# Fitting a nanobody to the strands of a cupin

A protein strand poses a mixed chemical problem. Its backbone needs well-aligned hydrogen-bond partners, while greasy side chains that favor burial can sit beside charged ones that favor water. The site here presents such strands, flanked by loops, on a quercetin dioxygenase-like cupin family protein from Hyphomicrobiales.

Target sequence: MTSIKGFASGIGALSVPSGMTAKAVRRVTRAAAVALVAAAMGASPAIAQDREQVRIAFEHALPNVEGKRIVAVTVTYPPGGKSLPHHHAASAFIYAYVLSGAIRSQVGNDPAKVYHAGEGFYEMPGSHHSISENASEKEPASLLAVFVVDSKDEPLTTPDKAPGSR

Starting nanobody, with 122 residues numbered sequentially: QVQLVESGGGLVQAGGSLRLSCAASGRTGLILLVGWFRQAPGKERDIVAAINRLSGEPYYADSVKGRFTISRDNAKNTVYLQMNSLKPEDTAVYYCNAGNNNNLEDLYGDSWGQGTQVTVSS

Folding the sequences together gives this model.
């Protein structure tokens, strides 16, 4: 989620299916116009945000632990999809559970590992998440990430090397 | 259900500034992206800026880069659009919208609030 193509970007390449309604066509047309402008400004190659879809599933303050909140997101990777290198809020303790497919992940100093559906891994506060990607070039993969974090600790994720990095 | 209310519009002379607010209520824990859009008379509604509520990472349309700044206050469930160096062509009704994923095109929905009028006089 770096530059305009990180978590905030939905610009990816679009095709307009035959038979789309006028409303759907307008939506697609506007998104395509935004993508064209980004490409004209030297936007990065095909590792665009359409390769990684993030959906918020839940956020709430912890009623039984003062000053903490829980945030849960699902992350879906298309075949060959990758997250950009990133770090999380300094107080965040994160549990990730693979929902489908296989995820390759490297956290801290541990070797990268492949996790299959039903397996999980965690990230201690202050650790770096250098690899998070679909382990397959052929099948999609998804995971649920659950953050427990100080309520005032923001932002939740930050691209490595400041805005505009890879 | 999430409800979004735009405010902060008004009449301002060219070169002036305004700050718009998008206040969210209801199931706000499901909001990932918030975007500002504008629609001038006879024109389509077009994106101006967007922000990822969790990462803080912004997006800006080329026509507003360097003049507008989007920001968020998650404690207040509010997203702001600071508009500086306003031009007559910024005159429009401004709307916000929200989505639960990181796809910018999904912010172009069929359901929109009343918006807030911004009028920039020469």
């Amino acid at each position: 989620m770096t530059s305009i193509k990180g978590f905030a970007s939905g610009i990816g390449a679009l095709s307009v299916p035959s038979g789309m309604t006028a409303k759907a066509v307008r939506r697609v047309t506007r998104a395509a116009a935004v993508a064209l402008v980004a490409a004209a400004m030297g936007a990065s190659p095909a590792i665009a945000q359409d390769r990684e879809q993030v959906r918020i599933a839940f956020e709430h303050a912890l009623p039984n632990v003062e000053g903490k909140r829980i945030v849960a997101v699902t992350v879906t990777y298309p075949p060959g999809g990758k997250s950009l290198p990133h770090h999380h809020a300094a107080s965040a303790f994160i549990y990730a559970y693979v929902l489908s497919g296989a995820i390759r992940s490297q956290v801290g100093n541990d070797p990268a590992k492949v996790y299959h559906a039903g397996e999980g891994f965690y990230e201690m506060p202050g650790s770096h998440h250098s690899i998070s990607e679909n382990a397959s070039e052929k099948e999609p993969a998804s995971l649920l990430a659950v953050f427990v974090v100080d309520s005032k600790d923001e932002p939740l994720t930050t691209p490595d090397k400041a805005p505009g990095s890879r | 259900q999430v409800q979004l209310v735009e405010s902060g519009g008004g009449l301002v002379q060219a070169g002036g500034s305004l700050r718009l607010s998008c206040a969210a209520s209801g199931r706000t824990g499901l909001i990932l992206l918030v975007g500002w859009f504008r629609q001038a008379p006879g024109k389509e509604r077009d994106i101006v800026a967007a922000i990822n509520r969790l990462s803080g990472e912004p997006y800006y349309a080329d026509s507003v880069k360097g003049r507008f700044t989007i920001s968020r206050d998650n404690a207040k469930n509010t997203v702001y659009l600071q508009m500086n160096s306003l031009k007559p062509e910024d005159t429009a009704v401004y709307y916000c919208n929200a989505g639960n994923n990181n796809n910018l095109e999904d912010l172009y929905g069929d359901s929109w609030g009343q918006g807030t009028q911004v009028t920039v006089s020469s």

All structures and effects below come from computer prediction rather than measurement. Each mutant is compared with the parent sequence, meaning the best design up to that point.

## S55R

For binding to the target, S55R is predicted to be detrimental. The binder's Ser55, in CDR2, only grazes target Pro155 and Thr157, and with arginine there is no reliable pose. A long, charged side chain may be awkward here, though the contacts do not establish why.

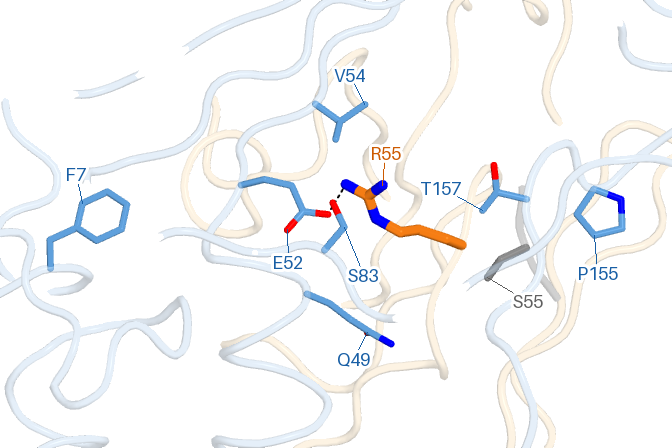
S55R near target Pro155 and Thr157, with the old side chain in gray, the new one in orange and target residues in blue. Here and below, any dashes link polar atoms that lie close in one sampled model; the description keeps to bonds found in a majority of the models.

## L30G+L104Y

With L30G+L104Y, the binder is expected to hold the target far less firmly. Its Leu30, in CDR1, rests against target Ala57, while its Leu104, in CDR3, has no consistent partner. The mutant finds no convincing placement. Glycine removes a hydrophobic side chain and loosens the backbone, but the bulkier tyrosine could also be responsible.

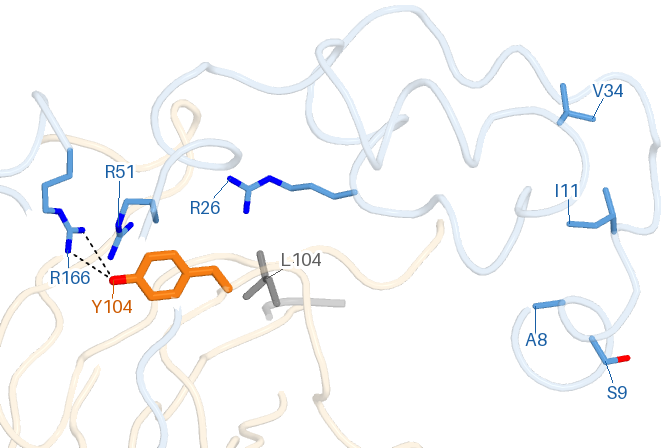
L104Y with target Ile11, Arg26, Val34 and Arg51.

## G29F+S55V

My guess from the prediction is that G29F+S55V leaves binding about unchanged. The binder's Phe29 lies against target Phe58 and Glu59, which glycine only brushed, and its Val55 meets target Thr157. However, the pose shifts, and binder Asn100 and Asn102 lose backbone pairing with target Ile56 and Val54. Gains and losses may cancel, and neither mutation is kept.

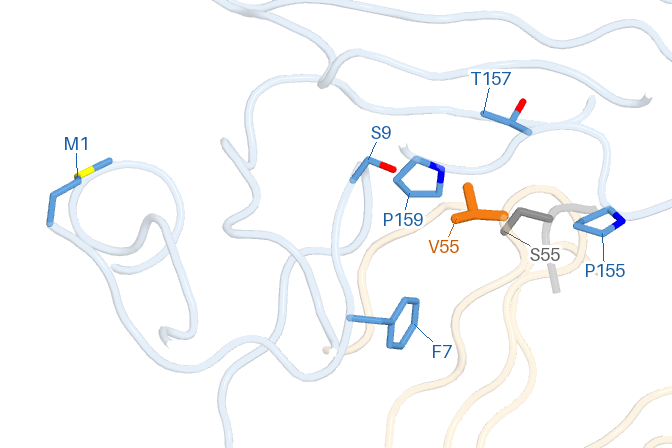
S55V beside target Pro155, Thr157 and Pro159.

## N52H

In this binder, N52H sharply reduces predicted binding. Its Asn52, in CDR2, has no lasting target contact, yet histidine leaves the complex without a trustworthy pose. No lost contact explains this, although the ring might disturb the loop's shape.

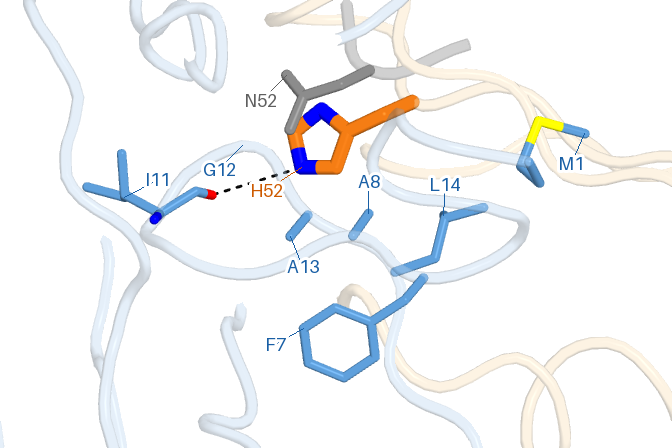
N52H near target Phe7, Ala8 and Ile11.

## L30N+N101W

Mutant L30N+N101W has greatly diminished predicted binding. In the parent sequence, Leu30 touches target Ala57 and CDR3 Asn101 leans on target Arg55. The mutant's placement is uncertain. Either making a hydrophobic contact polar or crowding the target strand with tryptophan could account for that.

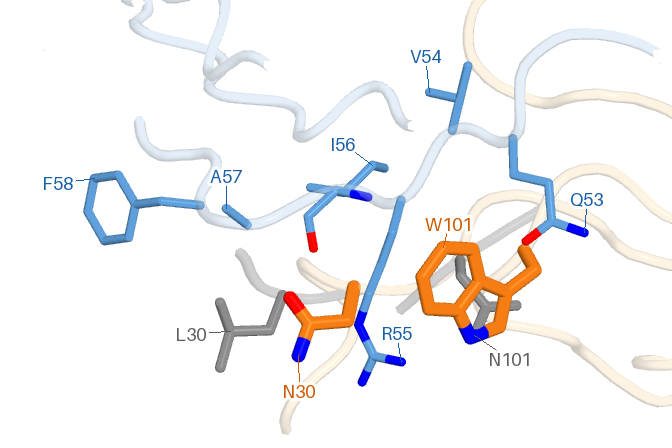
L30N+N101W along the target stretch from Gln53 to Phe58.

## S55D+N102Q

For binding, S55D+N102Q is predicted to be strongly detrimental, and no dependable pose emerges. The binder's Ser55 makes little contact, but its Asn102 hydrogen-bonds to the backbone of target Glu52 and Val54 and nestles against Gln53 and Val54. Glutamine's extra carbon could misplace the amide, though the charge introduced at binder position 55 may also matter.

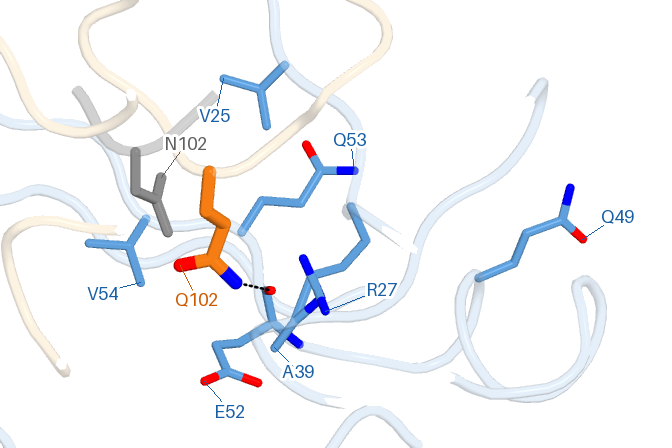
N102Q beside target Glu52, Gln53 and Val54.

## N101T

With N101T, the binder is modelled to hold the target more firmly. Its Asn101 packed against target Arg55, whereas Thr101 reaches both Gln53 and Arg55. The pose adjusts, and binder Asn100 stops packing against that arginine. Threonine is compact, branched and comfortable in extended backbones, which may suit a place alongside a strand. This mutant becomes the parent sequence.

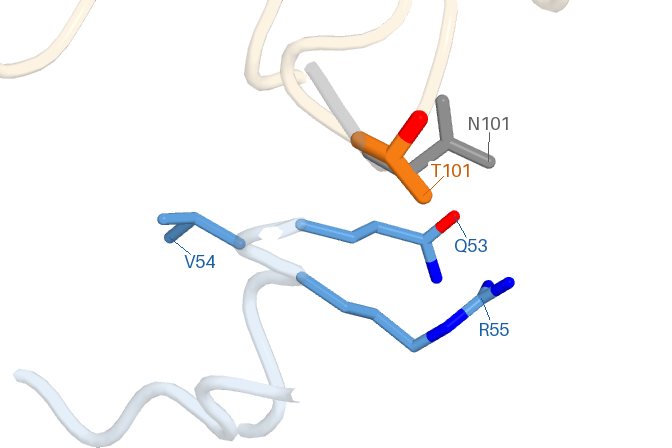
N101T against target Gln53, Val54 and Arg55.

## N103D

I read the prediction for N103D as leaving binding essentially unchanged. The binder's Asn103 hydrogen-bonds to target Gln53, while aspartate only skims it in a shifted pose. That bond seems dispensable, perhaps because water can replace it. The parent sequence stays.

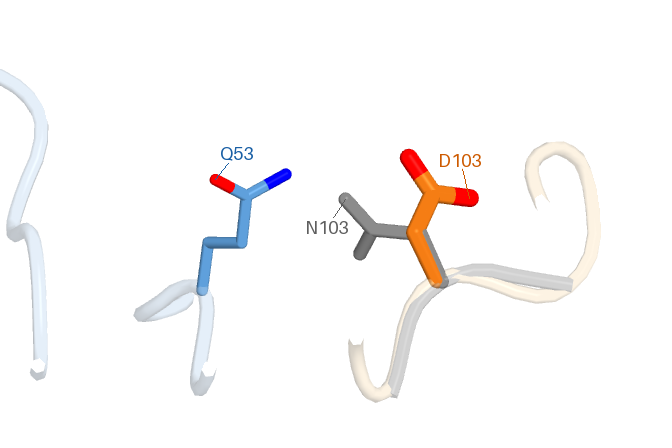
N103D near target Gln53, with the old binder laid onto the new pose.

## L32V+S55Y

In this binder, L32V+S55Y does not appreciably alter predicted binding. Shortening CDR1 Leu32 keeps contact with target Ile56 but gives up Val54. The binder's Tyr55 hydrogen-bonds to target Glu52 and rests on Thr157. As the pose moves, binder Leu54 gains backbone pairing with target Thr157, and binder Asn100 loses its pairing with target Ile56.

The pair is not kept, but tyrosine's fit suggests that size alone was not arginine's problem at binder position 55.

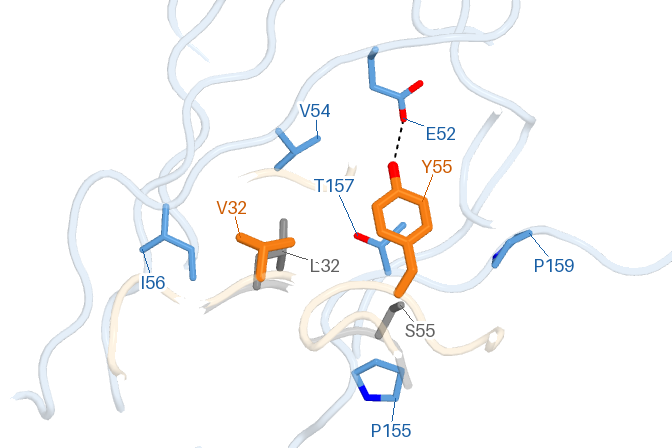
L32V+S55Y with target Glu52, Val54, Ile56 and Thr157, the old binder laid onto the new pose.

## T101M

Mutant T101M has diminished predicted binding. Methionine covers the same target residues as threonine, Gln53 and Arg55, but the pose shifts and binder Asn103 loses its hydrogen bond to target Gln53. N103D shed that bond without apparent cost, so the contacts explain little. Threonine's shorter, stiffer shape may simply fit better.

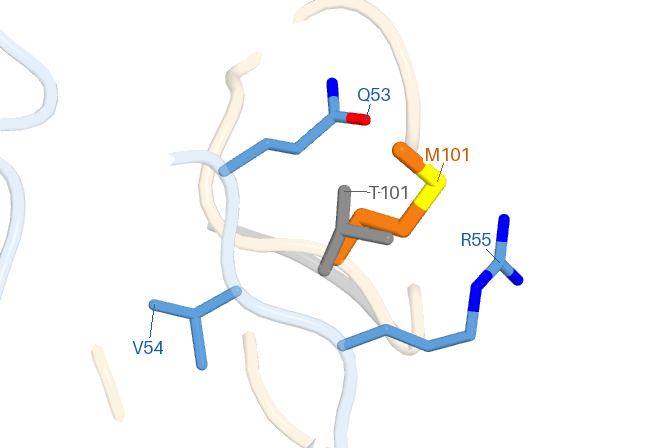
T101M at target Gln53 and Arg55, with the old binder laid onto the new pose.

## N100Y+N103D

For binding to the target, N100Y+N103D is predicted to be beneficial. The binder's Asn100 hydrogen-bonded to target Arg55 and the Ile56 backbone, whereas Tyr100 only brushes Val54, Arg55 and Ile56. Binder Asp103 has no regular partner, and the shifted pose brings binder Leu30 against target Ala57.

Since N103D alone was neutral, tyrosine is the likelier cause, though the local contacts do not explain the gain. Both mutations enter the parent sequence.

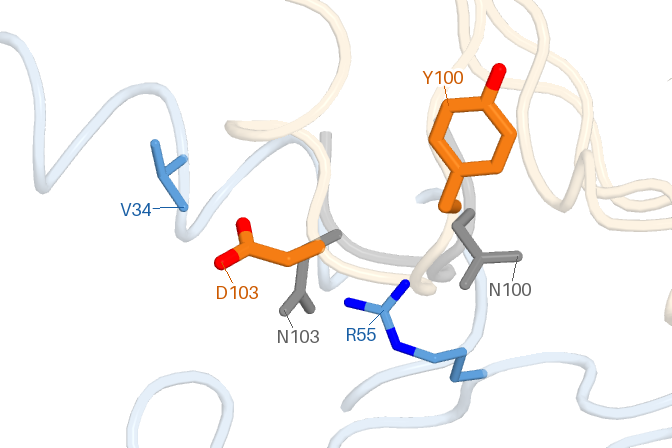
N100Y+N103D with target Val34 and Arg55, the old binder laid onto the new pose.

## Y59F+L104E

With Y59F+L104E, the binder is expected to hold the target about as firmly. Neither original side chain had a consistent contact. In a shifted pose, CDR2 Phe59 meets target Leu36, Val37 and Ala40, while binder Glu104 touches target Val37 and Ala38 and forms a salt bridge with Arg51. These plausible pairings bring no net gain, and the pair is dropped.

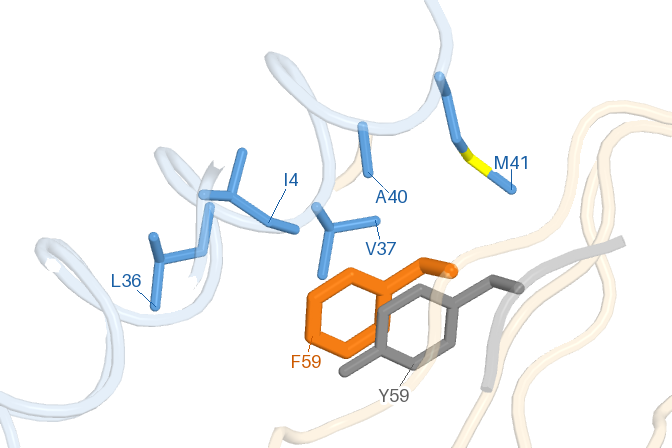
Y59F beside target Leu36, Val37 and Ala40.

## L30I+G56N

My expectation from the prediction is that L30I+G56N strengthens binding. The binder's Ile30 stays hydrophobic but touches target Ile56 and Ala57 more lightly than leucine did. In CDR2, Asn56 settles against target Pro155, which glycine barely reached, and binder Leu54 gains backbone pairing with target Thr157. A better-seated CDR2 is one explanation, but neither mutation is tested alone. Both are carried forward.

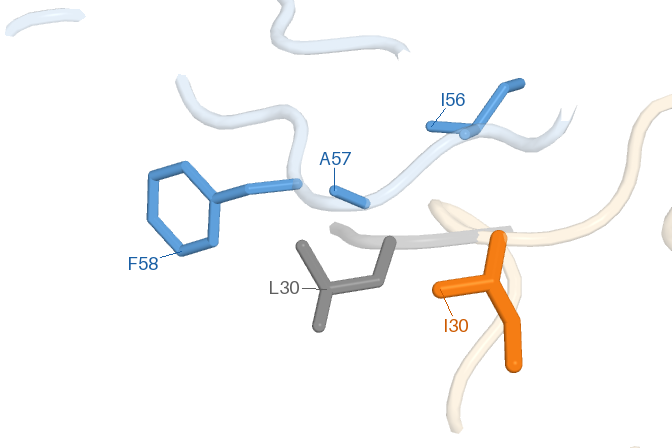
L30I next to target Ile56, Ala57 and Phe58.

## Y100N

In this binder, Y100N reduces predicted binding. Asparagine restores the hydrogen bond and packing with target Arg55, plus backbone pairing with Ile56, where tyrosine made only glancing contact. But the pose shifts, placing binder Arg53 near the like-charged target Arg69. This reversal isolates tyrosine's advantage, which may lie in the overall pose it supports.

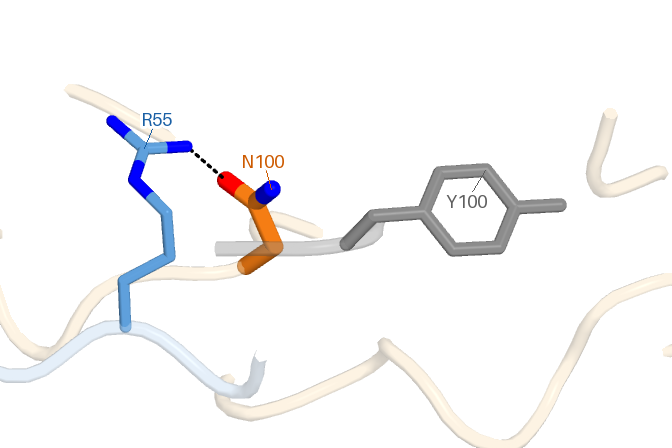
Y100N beside target Arg55.

## L104F

Mutant L104F has diminished predicted binding. In the current parent sequence, Leu104 sits among target Ile11, Val16 and Met20 and pairs its backbone with Thr21. Phenylalanine instead meets target Val37 and Met41, and the changed pose draws binder Tyr59 onto that region too. The rigid ring may fit leucine's hydrophobic niche poorly.

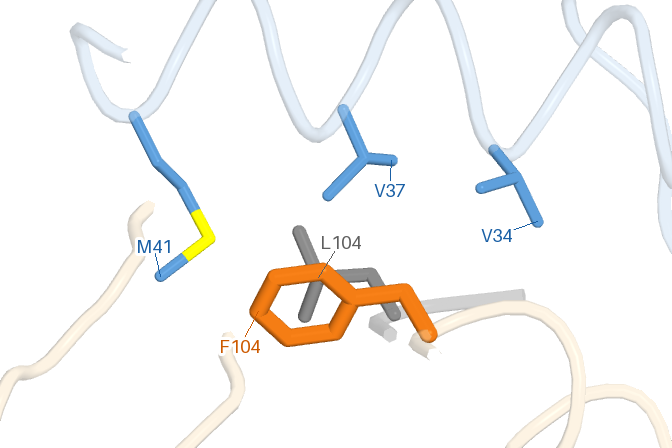
L104F near target Val34, Val37 and Met41, with the old binder laid onto the new pose.

## L54R

For binding, L54R is predicted to be severely detrimental. The binder's Leu54 packs against target Ile56 while its backbone pairs with Leu156 and Thr157. With arginine, no credible pose remains, probably because a charge is costly to bury against this hydrophobic surface.

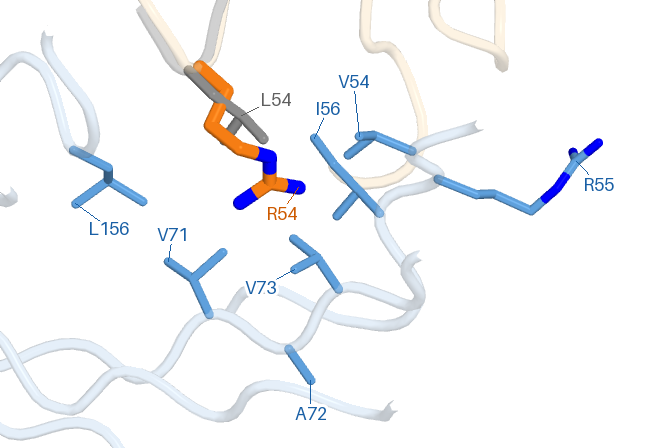
L54R among target Ile56, Val71, Val73 and Leu156, with the mutant laid onto the earlier design's pose.

## S55N+Y100N

With S55N+Y100N, the binder is modelled to hold the target less firmly. Its Asn55 rests on target Thr157, which serine only grazed, and its Asn100 regains hydrogen bonds to target Arg55 and Ile56. Binder Arg53 again approaches target Arg69. The result resembles Y100N alone, so losing tyrosine could account for it.

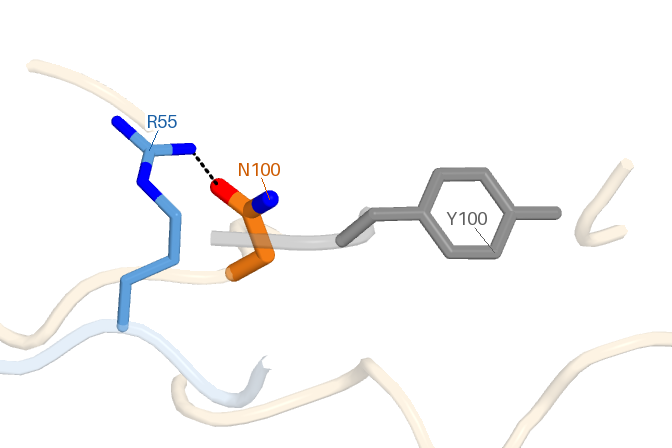
Y100N beside target Arg55 in the double mutant.

## What this target wants from a binder

The best design combines L30I+G56N+N100Y+N101T+N103D. It has a confidently modelled interface and is predicted to bind far better than the starting nanobody.

Final sequence: QVQLVESGGGLVQAGGSLRLSCAASGRTGIILLVGWFRQAPGKERDIVAAINRLSNEPYYADSVKGRFTISRDNAKNTVYLQMNSLKPEDTAVYYCNAGYTNDLEDLYGDSWGQGTQVTVSS

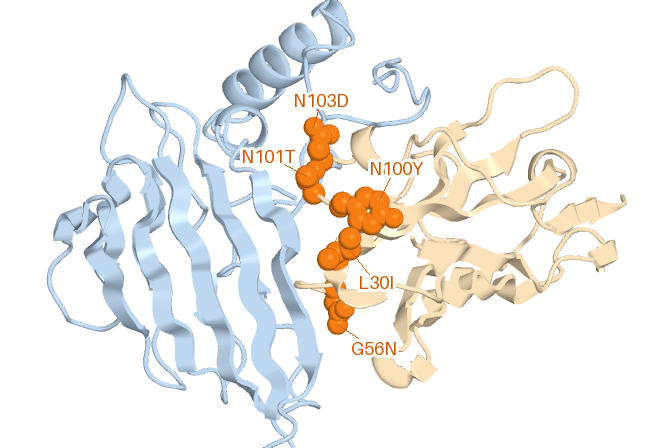
The final complex, with the target in pale blue, the binder in pale orange and the mutated side chains as orange spheres.

The predictions favor backbone pairing backed by aliphatic packing. Binder Leu54 covers target Ile56 and pairs with Leu156 and Thr157, while binder Leu32 covers target Val54 and Ile56. In CDR3, the short amide of Asn102 bonds to the backbone of target Glu52 and Val54, and Leu104 fits against target Ile11, Val16 and Met20.

Around that core, they favor tyrosine at binder position 100 and compact threonine at 101, with Ile30 and Asn56 supported only as a pair. The final model also has salt bridges from binder Arg53, Arg72 and Asp103 to target Glu59, Glu154 and Lys23, respectively, though their individual value is not established.

On the binder, the predictions argue against arginine at 54 or 55, histidine at 52, methionine at 101 and phenylalanine at 104. Double mutants suggest, less certainly, avoiding glycine or asparagine at 30, tryptophan at 101 and glutamine at 102. An extra hydrogen bond is no guarantee of better predicted binding, so judge each one by the whole pose that comes with it.